# Antibody Fv designs against ThiS

The target is the thiamine biosynthesis protein ThiS from Chloroflexota.

Target sequence: MQIQVVLHAVLREKLPPQARGRAVLTLPEGAALRDVLAQLNLDRHVTCAVNGRVQRDLSTPLRDGDEVHCFRAAGGGCLSL

Starting Fv, numbered sequentially along each chain: VH: QVQLQESGPGLVKPSETLSLTCTVSGFSASSASIFWVRQAPGKGLEWLGVISYGSPPEYNTPFTSRLTISVDTSKNQFSLKLSSVTAADTAVYYCARESGMALDHWGQGTLVTVSS VL: EIVLTQSPDFQSVTPKEKVTITCRASQSVHRMLHWYQQKPDQSPKLLIKHANQLESGIPSRFSGSGSGTDFTLTINSLEAEDAATYYCQQSDRDELTFGQGTKLEIK

Structure prediction before any mutation:
Amino acid sequence: MQIQVVLHAVLREKLPPQARGRAVLTLPEGAALRDVLAQLNLDRHVTCAVNGRVQRDLSTPLRDGDEVHCFRAAGGGCLSL
Amino acid sequence: QVQLQESGPGLVKPSETLSLTCTVSGFSASSASIFWVRQAPGKGLEWLGVISYGSPPEYNTPFTSRLTISVDTSKNQFSLKLSSVTAADTAVYYCARESGMALDHWGQGTLVTVSS
Amino acid sequence: EIVLTQSPDFQSVTPKEKVTITCRASQSVHRMLHWYQQKPDQSPKLLIKHANQLESGIPSRFSGSGSGTDFTLTINSLEAEDAATYYCQQSDRDELTFGQGTKLEIK
Repeated sequence: MQIQVVLHAVLREKLPPQARGRAVLTLPEGAALRDVLAQLNLDRHVTCAVNGRVQRDLSTPLRDGDEVHCFRAAGGGCLSL
Repeated sequence: QVQLQESGPGLVKPSETLSLTCTVSGFSASSASIFWVRQAPGKGLEWLGVISYGSPPEYNTPFTSRLTISVDTSKNQFSLKLSSVTAADTAVYYCARESGMALDHWGQGTLVTVSS
Repeated sequence: EIVLTQSPDFQSVTPKEKVTITCRASQSVHRMLHWYQQKPDQSPKLLIKHANQLESGIPSRFSGSGSGTDFTLTINSLEAEDAATYYCQQSDRDELTFGQGTKLEIK
């Protein structure tokens, strides 16, 4: 299945500059949100939204064509993004 | 190239606070998660806690009352404090960088001995 | 809370032999199982991440397999420099845990 990923802010460094923070991942059927983090070498404190809804459970199953946005909370206790 | 370096006193008296610093280079402290792991002499590896800039630290359950982990991004440094130490806290202490949920780079470790 | 049990605890091995080390998790860790090598008086070094992905710069004689609860590290043709203690580690939960270690010595 193919998953569209958008990385925000400093996370964009995990991709080449010309990608502008965007990638399409090919994952096995039955893959979960954790597989996206693992493939992109993202750390455990990354927050992800799947199709616009924040998902805190890394076992969240993915479907072909899902769009995943990854970001970090801003320092100082406020979420900025 | 990614490097991590632990530093601190090698000897700490019982009941005092163990204080360590991890200085990183080759990446920004604001863009990484750092784990603290220790190893008692002749024993296995024990996770202590983890911190990322902008998030609260997380601690292994036995250490929640004694452990404080922090980051200073302006110095590219992470810090660990372990209060009320005993001989059971004698170990080599490591800091390590997380990438892809694995610990891909480790410091050389620093031995801390708790003794009278 | 997840216990990782390695087998064997210790093995004396001859160069060029195939060596297999197992790691069993008390609950599924999916593929979030990693292997480290620690040589005497050195820090651990990541060998394999996500059960079977060889880390850059690690010799191809090392491989990993498994998912869920049962995992294997294989050294296909042992070299003298592979004398070390090997640890598995899971990151499927917020609380990371390590296996107790497997020590390999060269005969």

Every structure and every effect on binding here is a computational prediction, not a measurement.

## Design 1

With VH Val50Ile, VH Ser99Thr and VL Asp94Phe, does the starting Fv become less sticky toward ThiS? Yes, it is predicted to be less sticky.

VH Val50 rests against target His45, while VH Ser99 and VL Asp94 only graze target Asn41 and Arg44, respectively. All three swaps add bulk, so crowding is possible, but the variant cannot be placed reliably and no single swap can be blamed. The starting Fv remains the template, the best design so far.

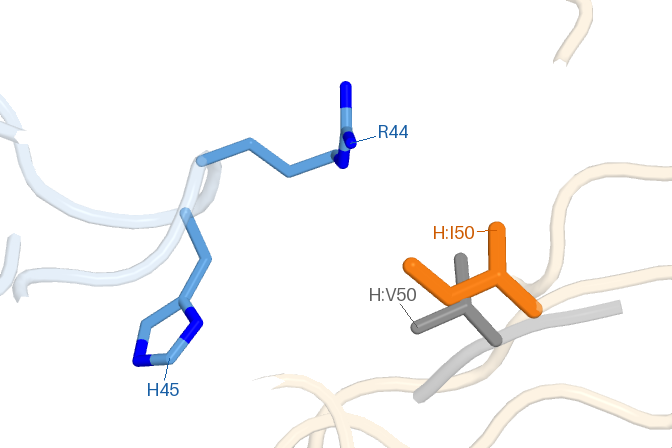
VH Val50Ile near target Arg44 and His45, with the old side chain gray, the new one orange and target residues blue. In every panel, a dashed line is a polar contact in that particular model; the discussion ignores those that don't recur across predictions.

## Design 2

VH Ser33Tyr, VH Gly54Ser and VL Arg93Asp: keep or toss, binding-wise? Toss; predicted binding worsens sharply.

In the template, VH Ser33 in CDR-H1 hydrogen-bonds to target Asp43, VH Gly54 brushes target Ala74 and Gly75, and VL Arg93 makes a backbone hydrogen bond to target Arg44. Tyrosine may not fit where serine does, though three swaps and no dependable pose leave the cause open.

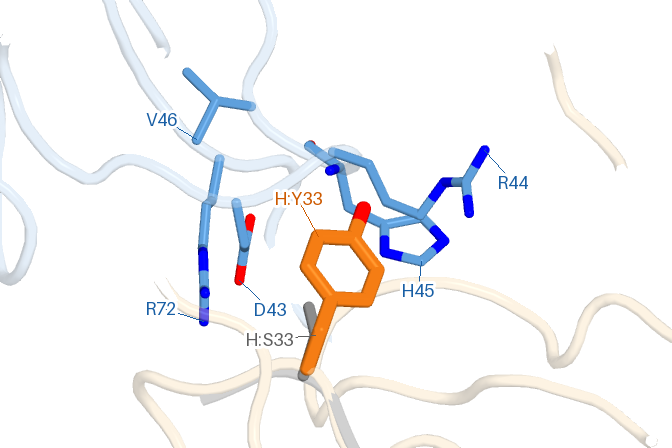
VH Ser33Tyr, laid onto the template's pose, with target Asp43, Arg44, His45 and Arg72.

## Design 3

Is binding preserved with VL His30Glu? No, it is predicted to be reduced.

This CDR-L1 histidine lies against target Arg34. Glutamate could in principle pair with arginine, yet no clear bound structure emerges. The ring's packing may matter more here than an opposite charge, and the template keeps histidine.

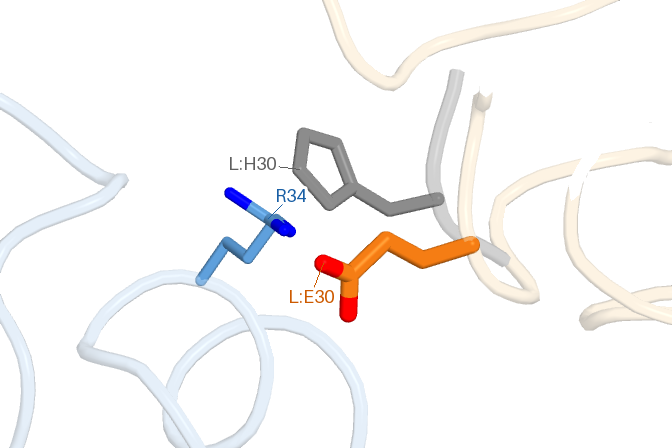
VL His30Glu beside target Arg34.

## Design 4

Do VH Ser52Gln, VH Gly54Tyr and VL Arg31Phe make the binder less sticky? Yes, far less in the prediction, so the set is dropped.

VH Ser52 in CDR-H2 hydrogen-bonds to target His45, VH Gly54 skims the target, and VL Arg31 has no lasting contact. The variant's placement is uncertain. Larger side chains may crowd CDR-H2, but neither swap there is tested alone.

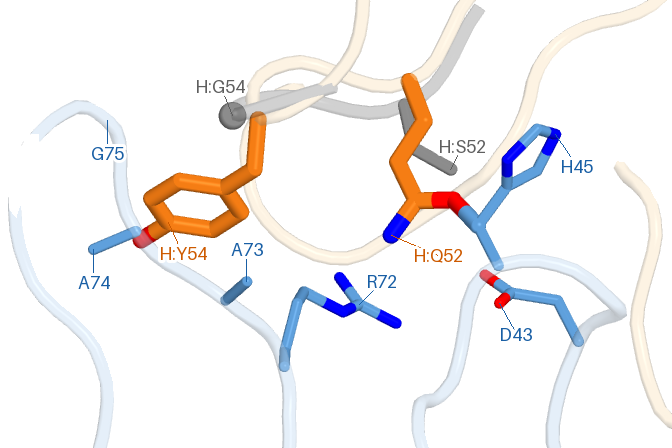
VH Ser52Gln and Gly54Tyr with target Asp43, His45 and Arg72 through Gly75.

## Design 5

VH Glu98Asp, VL Arg31Phe and VL Asp94Thr: keep or toss? Keep; predicted binding improves, and this becomes the template.

In CDR-H3, the shorter VH Asp98 still sits near the like charge of target Asp43 and gives up glutamate's contacts with target Arg44. VL Phe31 meets the target helix at Arg34, Asp35 and Ala38, where arginine had no steady hold. VL Thr94 settles against target Arg44, which aspartate only grazed.

Elsewhere, VH Ser52 switches its hydrogen bond from target His45 to Arg72. The added packing may help, but this design alone cannot divide the credit.

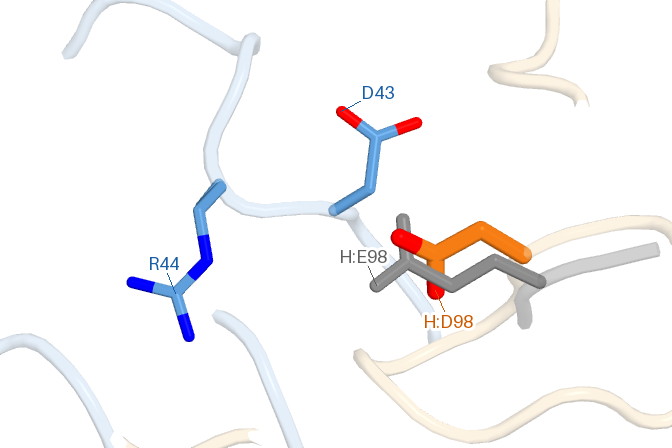
VH Glu98Asp beside target Asp43 and Arg44.

## Design 6

Is binding preserved with VH Met101Leu? Preserved and improved, by prediction, so leucine joins the template.

Methionine in CDR-H3 touches target Leu37, Asp43, Arg44 and Leu58, whereas leucine touches target Arg34, Leu37 and Arg44. VH Phe35 now also meets target Arg44, and VH Asp98 hydrogen-bonds to that arginine's backbone, although some other contacts lapse. The branched, less flexible leucine may seat the loop better on this partly hydrophobic patch.

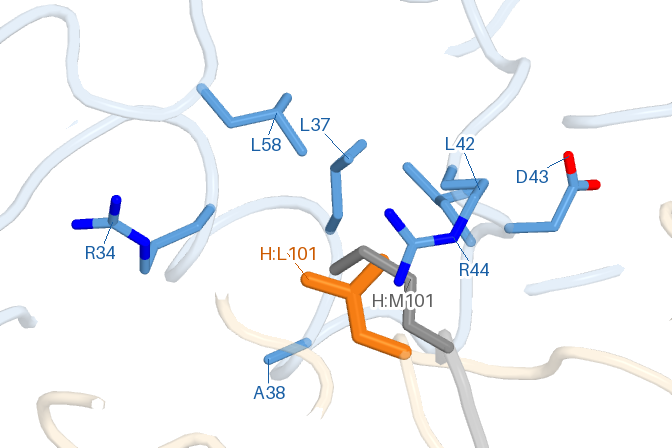
VH Met101Leu among target Arg34, Leu37, Asp43, Arg44 and Leu58.

## Design 7

With VH Asp98Glu, does the binder become less sticky? Yes, it is predicted to be much less sticky, and aspartate stays.

Both acids form a salt bridge with target Arg44 and hydrogen-bond to its backbone. Glutamate, however, brings its charge close to target Asp43, which aspartate avoids in the current template. Hydrogen bonds also rearrange, with VL Ser91 losing one to target Arg44. Repulsion is a plausible cause, and this reversal suggests that aspartate contributes to the gain in design 5.

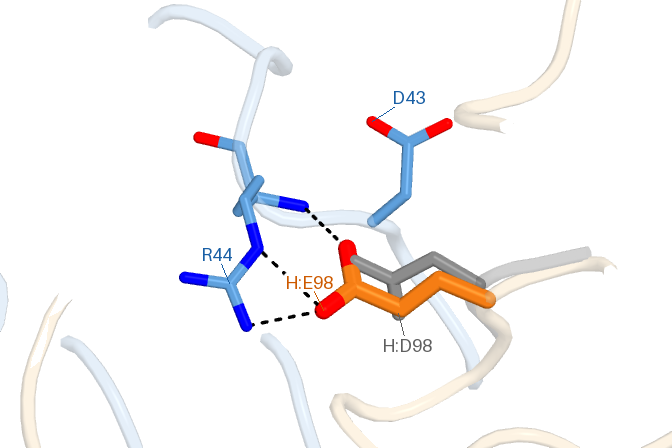
VH Asp98Glu beside target Asp43 and Arg44.

## Design 8

VH Ser31Gln: keep or toss, binding-wise? Keep; computed binding improves, and glutamine enters the template.

Serine in CDR-H1 makes a backbone hydrogen bond to target Arg72. Glutamine retains it, adds a side-chain hydrogen bond to the same arginine and reaches target Val10. VH Ser52 lets go of target Arg72, while VH Leu101 picks up target Leu58. The longer polar side chain seems to span a gap that serine cannot.

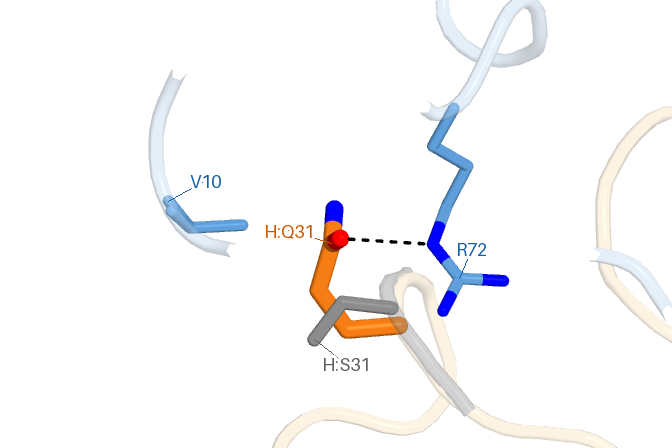
VH Ser31Gln with target Val10 and Arg72.

## Design 9

Is binding preserved with VH Phe35His? No, predicted binding falls, so phenylalanine stays.

Either ring at this CDR-H1 position lies against target Arg44. With histidine, VH Leu101 loses target Leu58 and VL His30 loses target Arg34, even as CDR-H2 gains contacts. A larger, nonpolar ring may be the better partner for the arginine.

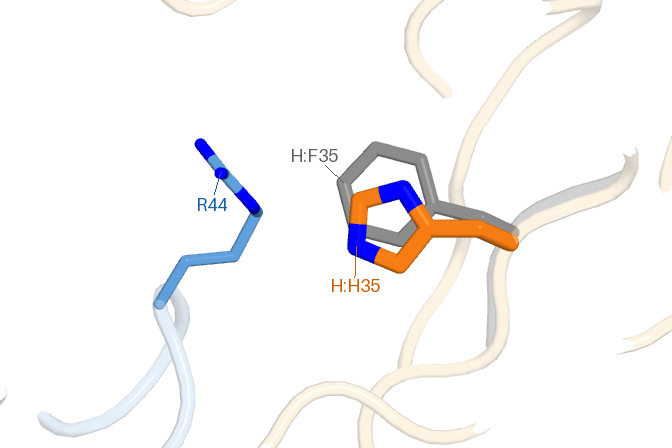
VH Phe35His beside target Arg44.

## Design 10

Does VL Thr94Ile make the binder less sticky? No, it is predicted to be about equally sticky.

In the current template, this CDR-L3 threonine only grazes target Arg44. Isoleucine makes fuller contact without an evident benefit, so extra packing need not mean a better design. Threonine stays.

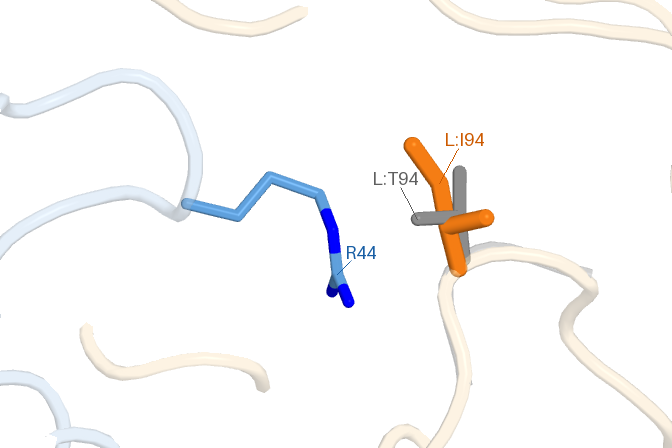
VL Thr94Ile beside target Arg44.

## Design 11

VH Leu101Trp: keep or toss? Toss; predicted binding is far worse.

Leucine nestles among target Arg34, Leu37, Arg44 and Leu58, while the tryptophan variant has no trustworthy pose. Given that leucine also outdoes methionine, the site appears to favor a compact hydrophobic group and probably lacks room for a double ring.

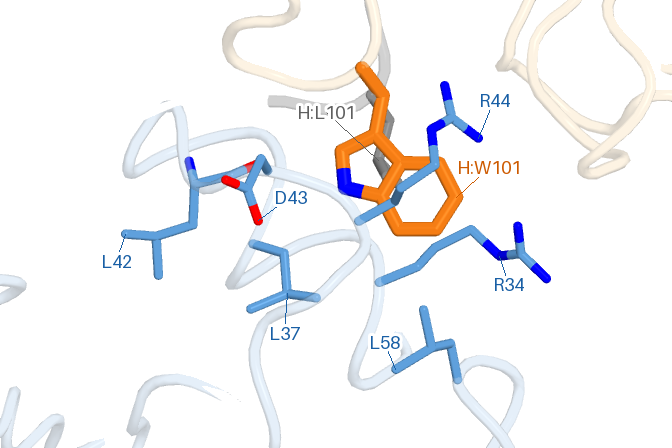
VH Leu101Trp among target Arg34, Leu37, Arg44 and Leu58.

## Design 12

Is binding preserved with VH Tyr53Gln? Yes, it is essentially preserved in the prediction.

Neither residue keeps steady contact with ThiS, which probably explains why this CDR-H2 position accepts such different side chains. The template retains tyrosine.

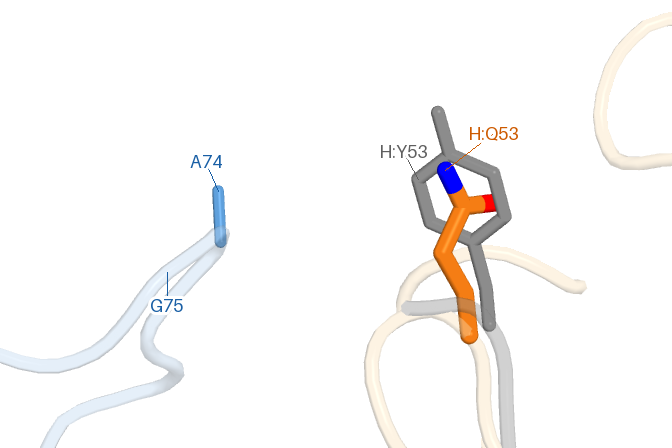
VH Tyr53Gln with target Ala74 and Gly75.

## Design 13

With VH Asp98His, VL His50Val and VL Thr94Gln, does the binder become less sticky? Yes, predicted binding drops steeply, and none is carried forward.

The swaps remove the acid that pairs with target Arg44, the CDR-L2 ring that rests on target Ala38, and a threonine at the fringe. Losing the salt bridge is a reasonable suspect, but the swaps come together and the new contacts cannot be assigned.

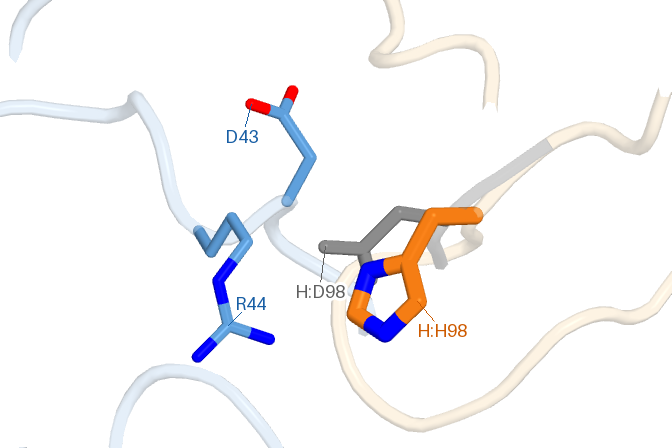
VH Asp98His, laid onto the template's pose, with target Asp43 and Arg44.

## Design 14

VL Arg93Phe: keep or toss, binding-wise? Toss; computed binding worsens greatly.

Both residues at this CDR-L3 position merely brush target Arg44. Elsewhere, VH Gln31 loses a hydrogen bond to target Arg72, and VL Asp92 gains packing against target Arg34. These small shifts do not explain so large a drop.

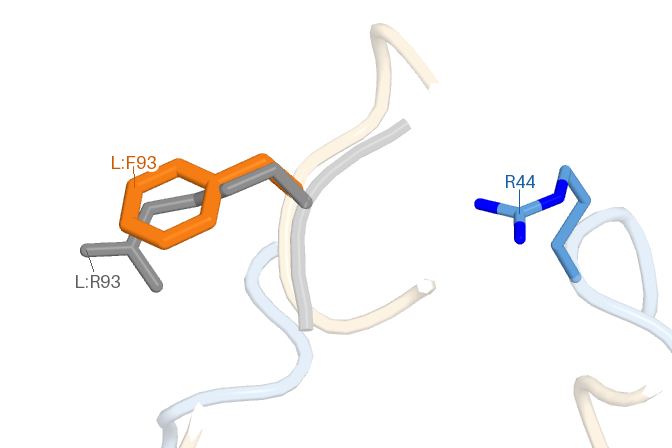
VL Arg93Phe near target Arg44.

## Design 15

Is binding preserved with VL Met32Trp? No, it is predicted to be greatly reduced, so methionine stays.

This CDR-L1 methionine fits against Arg34 and Ala38 on the target helix. Rigid, bulky tryptophan may hold that helix away, though there is no reliable bound structure to confirm it.

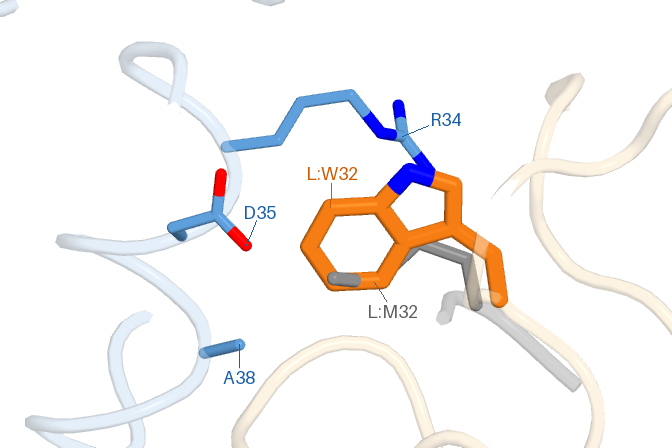
VL Met32Trp with target Arg34, Asp35 and Ala38.

## What this target wants from a binder

Design 8 is the best overall, with predicted binding far better than the start's and a confidently modelled interface. It carries VH Ser31Gln, Glu98Asp and Met101Leu, plus VL Arg31Phe and Asp94Thr.

Final sequence: VH: QVQLQESGPGLVKPSETLSLTCTVSGFSASQASIFWVRQAPGKGLEWLGVISYGSPPEYNTPFTSRLTISVDTSKNQFSLKLSSVTAADTAVYYCARDSGLALDHWGQGTLVTVSS VL: EIVLTQSPDFQSVTPKEKVTITCRASQSVHFMLHWYQQKPDQSPKLLIKHANQLESGIPSRFSGSGSGTDFTLTINSLEAEDAATYYCQQSDRTELTFGQGTKLEIK

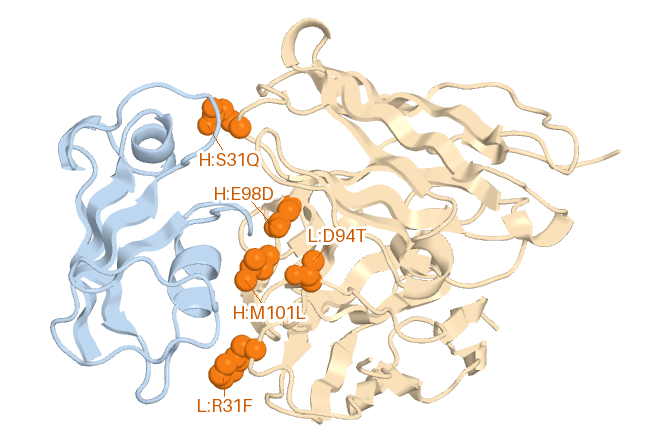
The final complex, with ThiS pale blue, the Fv pale orange and side chains that differ from the start as orange spheres.

In CDR-H3, the predictions favor a short acid at VH 98, pairing with target Arg44 while limiting repulsion from target Asp43, and a compact leucine at VH 101 against target Leu37 and Leu58. In CDR-H1, they favor a long polar glutamine at VH 31 for target Arg72 and Val10, and a nonpolar ring at VH 35 against target Arg44. Small serines at VH 33 and 52 meet target His45, though neither is tested alone.

Along the target helix, the favored design keeps VL His30, Met32 and His50 for packing, with VL Asp92 forming a salt bridge to target Arg34. VL Arg93 is also worth retaining, for unclear reasons. VH 53 and VL 94 show some tolerance, and the separate value of VL Phe31 is unknown.

The predictions argue against tryptophan at VH 101 or VL 32, glutamate at VH 98 or VL 30, histidine at VH 35 and phenylalanine at VL 93.